# Editing a nanobody against a DUF501 protein

The target is a bacterial DUF501 domain-containing protein.

Target sequence: MYLGGSGYLKDLEIVRKQIRKRISGFLKVSRRCRWGYPQVIMCYPLKEGKPFPTLYWLTCPYLNKCIGELESKGVILSLAKKVQDDIGIRRRLERANNEYARMRFSLLSDSIKEFLREKFPSYLESIRDRGIGGVSSTEGIKCLHAHLAYSLAGGETPVGEEVLKLLPSVECLDSPKCAMIESCR

Starting nanobody, numbered sequentially along its chain: QVQLQESGGGLVQAGGSLRLSCAASGTTGIIINTGWYRQAPGKERELVAGIIIGSLTKYADSVKGRFTISRDNAKNTVYLQMNSLKPEDTAVYYCAVEVWSDYEPGRYADYWGQGTQVTVSS

In silico complex, binder last:
Amino acid sequence: MYLGGSGYLKDLEIVRKQIRKRISGFLKVSRRCRWGYPQVIMCYPLKEGKPFPTLYWLTCPYLNKCIGELESKGVILSLAKKVQDDIGIRRRLERANNEYARMRFSLLSDSIKEFLREKFPSYLESIRDRGIGGVSSTEGIKCLHAHLAYSLAGGETPVGEEVLKLLPSVECLDSPKCAMIESCR
Amino acid sequence: QVQLQESGGGLVQAGGSLRLSCAASGTTGIIINTGWYRQAPGKERELVAGIIIGSLTKYADSVKGRFTISRDNAKNTVYLQMNSLKPEDTAVYYCAVEVWSDYEPGRYADYWGQGTQVTVSS
């Protein structure tokens, strides 16, 4: 349930059209493109009665397409090898995962933490401990979308830095694709 | 400022049903948690039922199986369906919300309704 000024409700409607899914945990827009459309949103850590470990969600259709192309070319595997082979990069990724998890955990009020501890302790553990993209402490990289979203929201992640280098642009090149999406009912 | 309008209280016979409503309006913010609380004369206020964003619910043990909390996001309204009412359910029922504010990240504000009387006669 959202108590929002016209800006929150307008953004929520646009985001629903961008991702073509119901959203129950939209908190705010964390990054906009030059035309003012959402690129990254911040999400509450619970969605549809389950943990939602993705704090920053990439909603821009252009960027999602770009990330899909990078993943189809094996970029996750190549970056995972860099992380395995370079202890400096691996330590940076560990810090990024920990910082991300701490920010997500801080969204839970004390009353919600107590409720989860009592009734759904595994949900609380997941929200407390999972890293970027939902990784456990022994996993590396599950998805480039989450790392790019974190970087665009101002977070530091070595994976997001590499993804940014591989993108031709962080915004639509010719015209705002979301203007067409906004006009569809 | 969030404003809460409660309705649906009244007098009912034991075994009967009532449906409480809590309509929220006001400031820019996101309701994270809505709760129904009750207070009988001489007793402390207690949580009856809560609903968290993402549809998780919590119930006091004394009402499990009899009471159901639900919401209508289009109307910004939360409901408490109270079935199989007992005289010990007699109390003033309050709606309360926990709001996450973008102005003070990591801080929450609580807002309370005025309360609605529920009286269950035997």

All structures and outcomes here are computed predictions, and none was measured in an experiment.

## Ile32Leu

Q: What does Ile32Leu in CDR1 do to the starting design?

A: It ranks worse, so the starting design stays. Binder Ile32 rests against target Tyr44, but the mutant cannot be placed reliably on the target. Leucine is just as large and oily, so shape may matter in this setting.

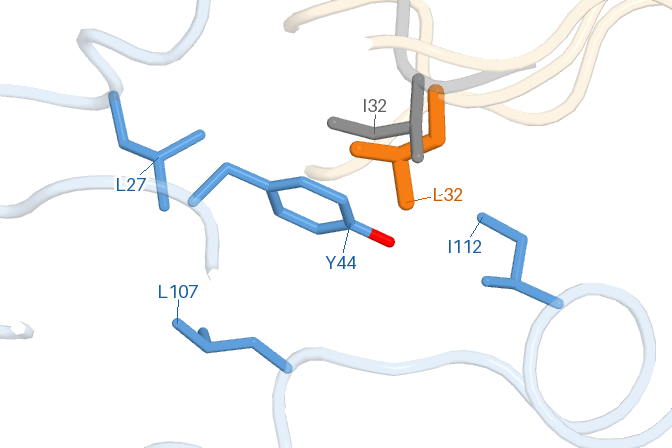
Ile32Leu, with the old side chain gray, the new one orange and target Leu27, Tyr44, Leu107 and Ile112 blue. Throughout, dashed lines are the polar contacts of just the one model drawn; the text follows the consensus of the predictions, so the two can differ.

## Trp100Phe

Q: How does Trp100Phe in CDR3 fare?

A: The mutant is a better predicted binder, and the edit is kept. Tryptophan lies against target Lys28 and Leu107, whereas phenylalanine meets Leu27 and Leu107. The smaller, wholly nonpolar ring may fit these leucines more comfortably.

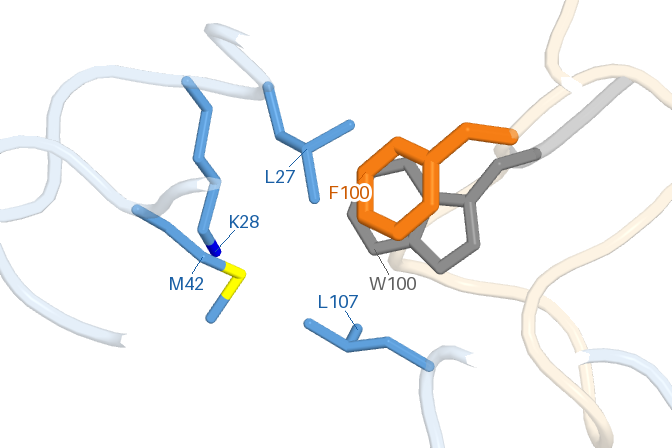
Trp100Phe beside target Leu27, Lys28, Met42 and Leu107.

## Ile32Leu and Leu56Lys

Q: What happens when Ile32Leu is paired with Leu56Lys in CDR2?

A: The pair ranks far worse than the best design so far and is dropped. Binder Ile32 touches target Tyr44, while Leu56 sits among target Leu46, Gly49, Phe115 and Phe120. The mutant has no dependable pose. A charge probably suits that oily patch poorly, though Ile32Leu may contribute.

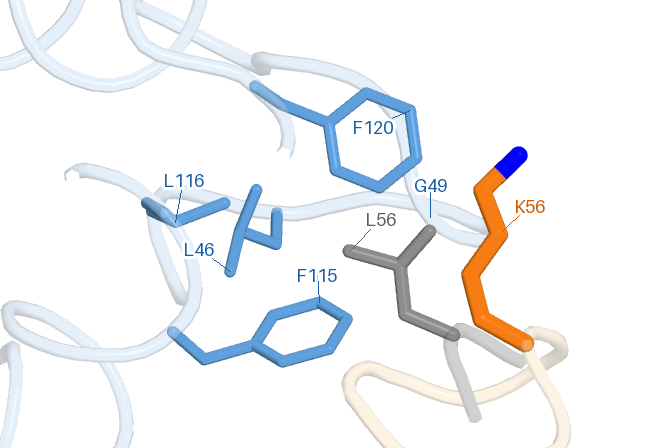
Leu56Lys with target Leu46, Gly49, Phe115 and Phe120.

## Leu56Ile and Arg107Thr

Q: What about Leu56Ile with Arg107Thr in CDR3?

A: These edits are expected to reduce affinity sharply, and neither is kept. The mutant's placement is too uncertain to read new contacts. Binder Arg107 only grazes target Leu107, so altered branching at position 56, against target Phe115 and Phe120, seems the likelier cause.

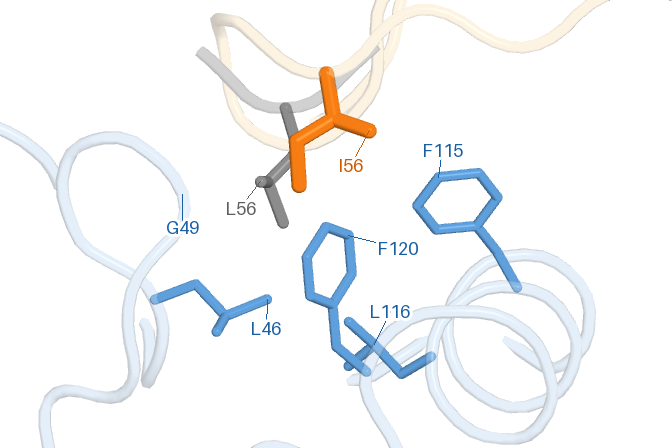
Leu56Ile near target Leu46, Phe115 and Phe120.

## Gly54Asn and Leu56Ile

Q: How do Gly54Asn and Leu56Ile, both in CDR2, do together?

A: They give a much poorer predicted binder and are discarded. Binder Gly54 forms a backbone hydrogen bond with target Gly49, which binder Leu56 also touches. No trustworthy pose emerges for the mutant. Losing glycine's flexibility could distort the loop, but the isoleucine might explain the drop by itself.

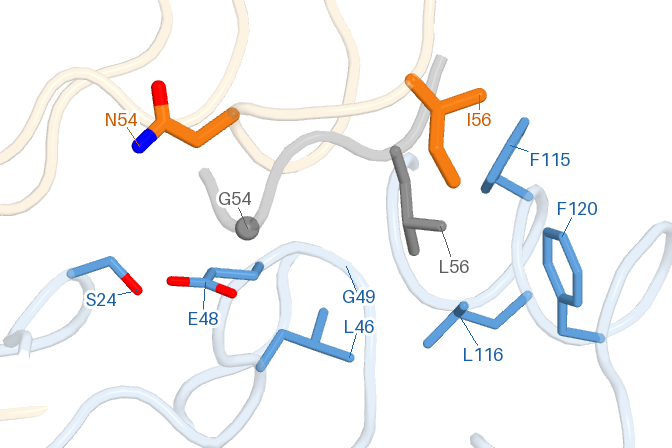
Gly54Asn and Leu56Ile with target Leu46, Gly49, Phe115 and Phe120.

## Arg107Leu and Tyr108Leu

Q: What follows from Arg107Leu and Tyr108Leu in CDR3?

A: The mutant ranks far worse and is set aside. Binder Arg107 makes little contact, but Tyr108 lies against target Leu107 and Ser109 and hydrogen-bonds to the backbone of that leucine. A leucine side chain cannot replace the bond, although without a reliable new pose this explanation is tentative.

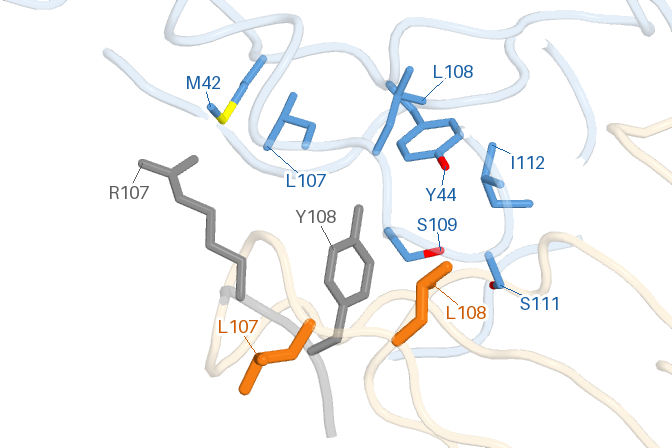
Binder edits Arg107Leu and Tyr108Leu beside target Leu107, Leu108 and Ser109.

## Thr28Asp, Asn33Tyr, Ile53Val and Gly106Arg

Q: What comes of Thr28Asp and Asn33Tyr in CDR1, Ile53Val in CDR2 and Gly106Arg in CDR3?

A: Together they rank better, and all four carry forward. Binder Tyr33 packs against target Ile112, which asparagine only brushed. Binder Asp28 newly grazes target Leu3 and Gly4, Val53 keeps the contact with target Tyr44, and position 106 still has no lasting contact. The ring's added packing is a plausible benefit, but no edit is isolated.

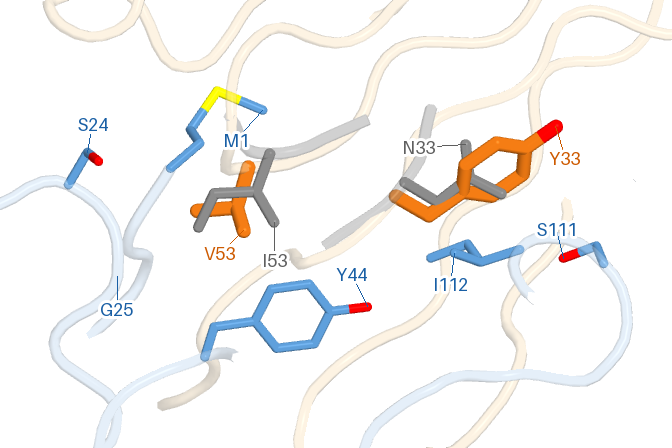
Asn33Tyr and Ile53Val with target Tyr44, Ser111 and Ile112.

## Thr27Ser, Asp28Glu, Ile52Leu and Asp102Arg

Q: How do Thr27Ser and Asp28Glu in CDR1 fare with Ile52Leu in CDR2 and Asp102Arg in CDR3?

A: The result is a poorer predicted binder and is not kept. Binder Asp102 forms a salt bridge with target Lys28; arginine gives that up and touches target Tyr8. Position 52 trades target Leu46 for Phe115, Glu28 packs against target Gly4, and Ser27 remains peripheral. The lost charge pair may outweigh the gains, which include a hydrogen bond from binder Tyr108 to target Leu107.

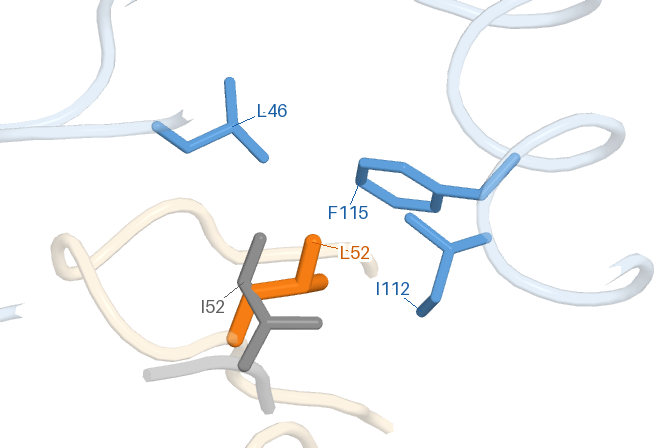
Ile52Leu among target Leu46, Ile112 and Phe115.

## Ile30Pro

Q: What does Ile30Pro in CDR1 do alone?

A: Predicted affinity is about unchanged, and isoleucine stays. Proline retains target Tyr8 and Leu27 but loses Tyr2, while binder Val2, Gly29 and Ile31 lose contacts with target Leu3. Binder Phe100 gains target Lys28, but the contacts do not clearly explain why the losses cost so little.

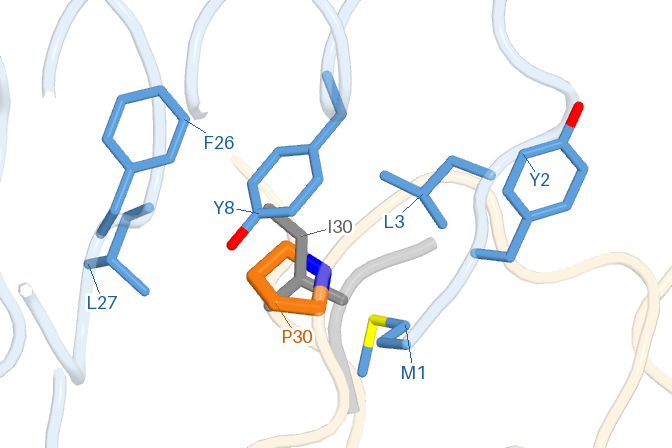
Ile30Pro near target Tyr2, Leu3, Tyr8 and Leu27.

## Asp28Tyr, Gly29Ser, Phe100Tyr and Asp102Asn

Q: What if Asp28Tyr and Gly29Ser in CDR1 join Phe100Tyr and Asp102Asn in CDR3?

A: This mutant ranks worse and is dropped. Binder Asn102 still touches target Lys28 but, being neutral, forms no salt bridge. Binder Tyr100 keeps target Leu27 and Met42 while losing Leu107, and the backbone bond to target Leu3 shifts from binder position 29 to 28. The missing charge is one possible cause among several.

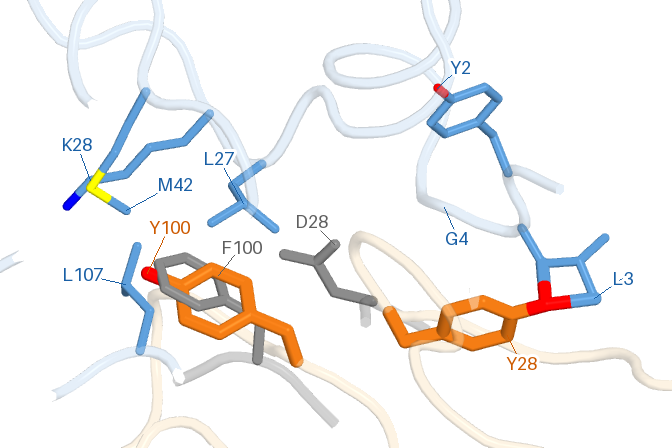
Asp28Tyr and Phe100Tyr with target Leu3, Leu27, Met42 and Leu107.

## Gly29Phe and Tyr108Thr

Q: What is the effect of Gly29Phe in CDR1 with Tyr108Thr in CDR3?

A: The pair is expected to reduce affinity, so neither stays. Binder position 29 loses its backbone bond to target Leu3, and position 108 no longer reaches target Ser109. A new backbone bond between binder Gly54 and target Glu48 apparently does not compensate.

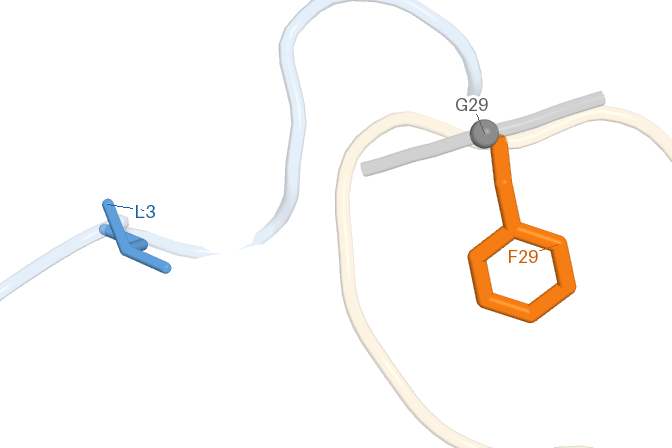
Gly29Phe beside target Leu3.

## Leu56Arg and Asp102Thr

Q: How does Leu56Arg in CDR2 combine with Asp102Thr in CDR3?

A: The combination ranks far worse and is rejected. Binder Arg56 still lies against target Phe115 and Phe120, adding hydrogen bonds to target Tyr123 and the Gly49 backbone. Binder Thr102 touches target Leu27 instead of pairing with Lys28. Burying a charge and losing a salt bridge may cost more than the new bonds return.

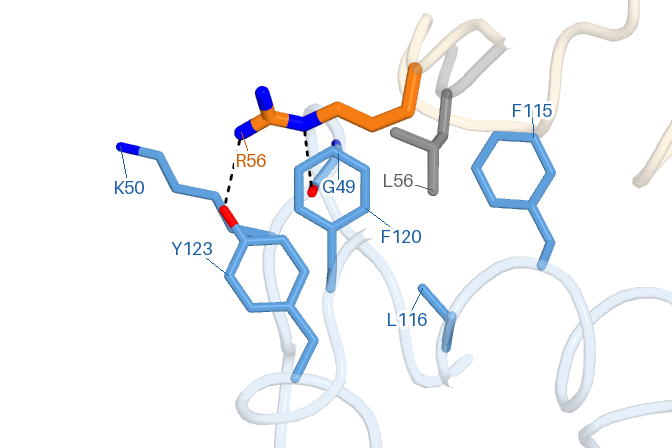
Leu56Arg with target Gly49, Phe115, Phe120 and Tyr123.

## Gly29Asn, Ile30Pro, Glu98Asp and Glu104Ser

Q: What do Gly29Asn and Ile30Pro in CDR1 do alongside Glu98Asp and Glu104Ser in CDR3?

A: They make a poorer predicted binder and are left behind. Binder Glu98 hydrogen-bonds to target Ser109 and Ser111, but the shorter aspartate reaches only Ser109. Binder Asn29 loses the bond to target Leu3, Pro30 loses target Tyr2, and position 104 stays out of steady contact. Since Ile30Pro alone makes little difference, positions 29 and 98 are the likelier causes.

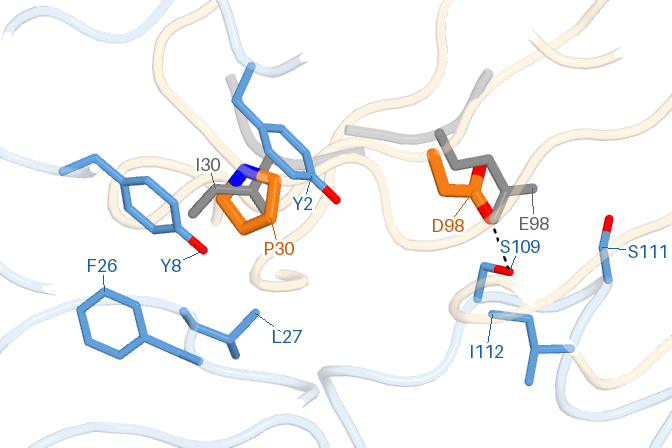
Ile30Pro and Glu98Asp with target Tyr8, Leu27, Ser109 and Ser111.

## Thr27Asn, Gly29Val, Ile52Met and Phe100Met

Q: Where do Thr27Asn, Gly29Val, Ile52Met and Phe100Met, spread over all three CDRs, take the design?

A: Predicted affinity falls steeply, and none is retained. Binder Phe100 sits against target Leu27, Met42 and Leu107, whereas methionine merely skims Leu107. Binder Met52 exchanges target Leu46 and Ile112 for Phe115. Binder Val29 preserves the backbone bond to target Leu3, and Asn27 stays marginal. Flexible methionines may fill these hydrophobic sites less well.

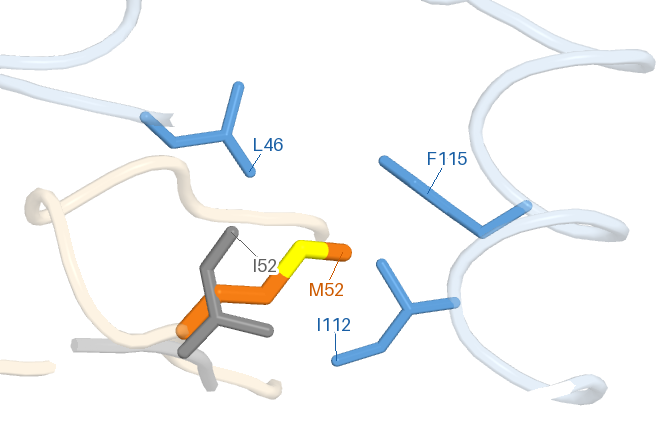
Ile52Met near target Leu46, Ile112 and Phe115.

## Ile30Leu and Ile32Leu

Q: What happens with Ile30Leu and Ile32Leu together in CDR1?

A: They are expected to enhance affinity, making this the best design so far. Binder Leu30 keeps target Tyr2 and Leu27 and trades Tyr8 for Gly25, while Leu32 stays on target Tyr44. Binder Asp28 now packs against target Gly4 and Tyr8, and Tyr33 against target Ser111, suggesting that the loop settles more closely. Ile32Leu alone ranks worse in the starting design, so either its effect depends on context or Ile30Leu outweighs it.

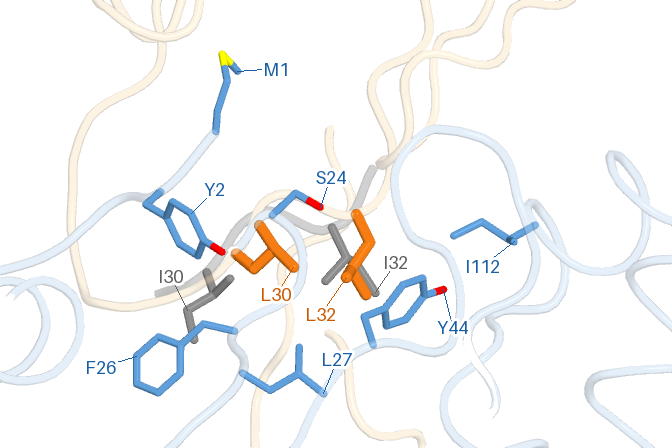
Ile30Leu and Ile32Leu with target Tyr2, Leu27 and Tyr44.

## Asp28Leu, Leu30Gln, Gly50Met and Tyr108Leu

Q: How do Asp28Leu and Leu30Gln in CDR1 fare with Gly50Met in CDR2 and Tyr108Leu in CDR3?

A: The mutant is a far poorer predicted binder and is discarded. Binder Leu28 loses aspartate's close packing and its hydrogen bond to the target Gly5 backbone. Binder Gln30 hydrogen-bonds to target Tyr8 but puts a polar side chain against Tyr2 and Leu27. Binder Met50 makes scant contact, Leu108 keeps target Ser109, and Glu98 loses its bond to target Ser111. Several of these changes could share the cost.

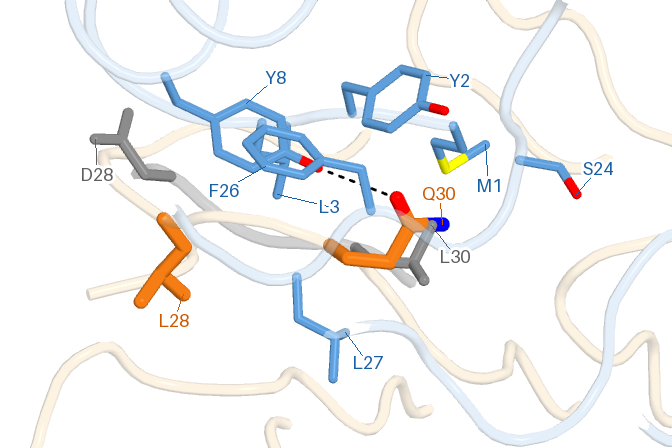
Asp28Leu and Leu30Gln near target Tyr2, Tyr8 and Leu27.

## What this target wants from a binder

The best design overall carries Thr28Asp, Ile30Leu, Ile32Leu, Asn33Tyr, Ile53Val, Trp100Phe and Gly106Arg. It ranks far better than the start, and its interface is modelled with confidence.

Final sequence: QVQLQESGGGLVQAGGSLRLSCAASGTDGLILYTGWYRQAPGKERELVAGIIVGSLTKYADSVKGRFTISRDNAKNTVYLQMNSLKPEDTAVYYCAVEVFSDYEPRRYADYWGQGTQVTVSS

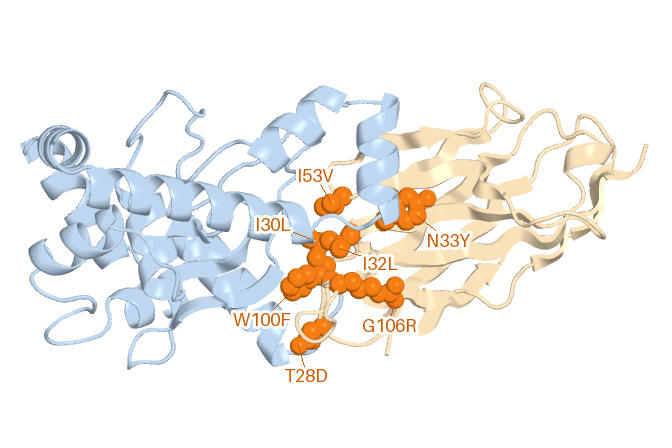
The final complex, with the target pale blue, the binder pale orange and side chains that differ from the start as orange spheres.

The predictions favor well-fitted hydrophobic side chains: binder Leu56 against target Phe115 and Phe120, Ile52 and Tyr33 against target Ile112, Leu32 and Val53 against target Tyr44, and Leu30 and Phe100 against target Leu27. Only phenylalanine in place of tryptophan at 100 is shown to help on its own.

They also favor keeping the binder's acidic residues: Asp102 pairs with target Lys28, Glu98 reaches target Ser109 and Ser111, and Asp28 bonds to the target Gly5 backbone. Binder Gly29 and Gly54 supply backbone bonds to target Leu3 and Gly49. Binder Lys58 pairs with target Glu118, though it is never varied.

The predictions argue against charge or altered branching at binder position 56, removing the acid at 102, and replacing Gly29 or Tyr108. Every mutant with such a change ranks worse, though each also carries other edits. New hydrogen bonds do not appear to rescue a design that gives up established packing or charge pairing.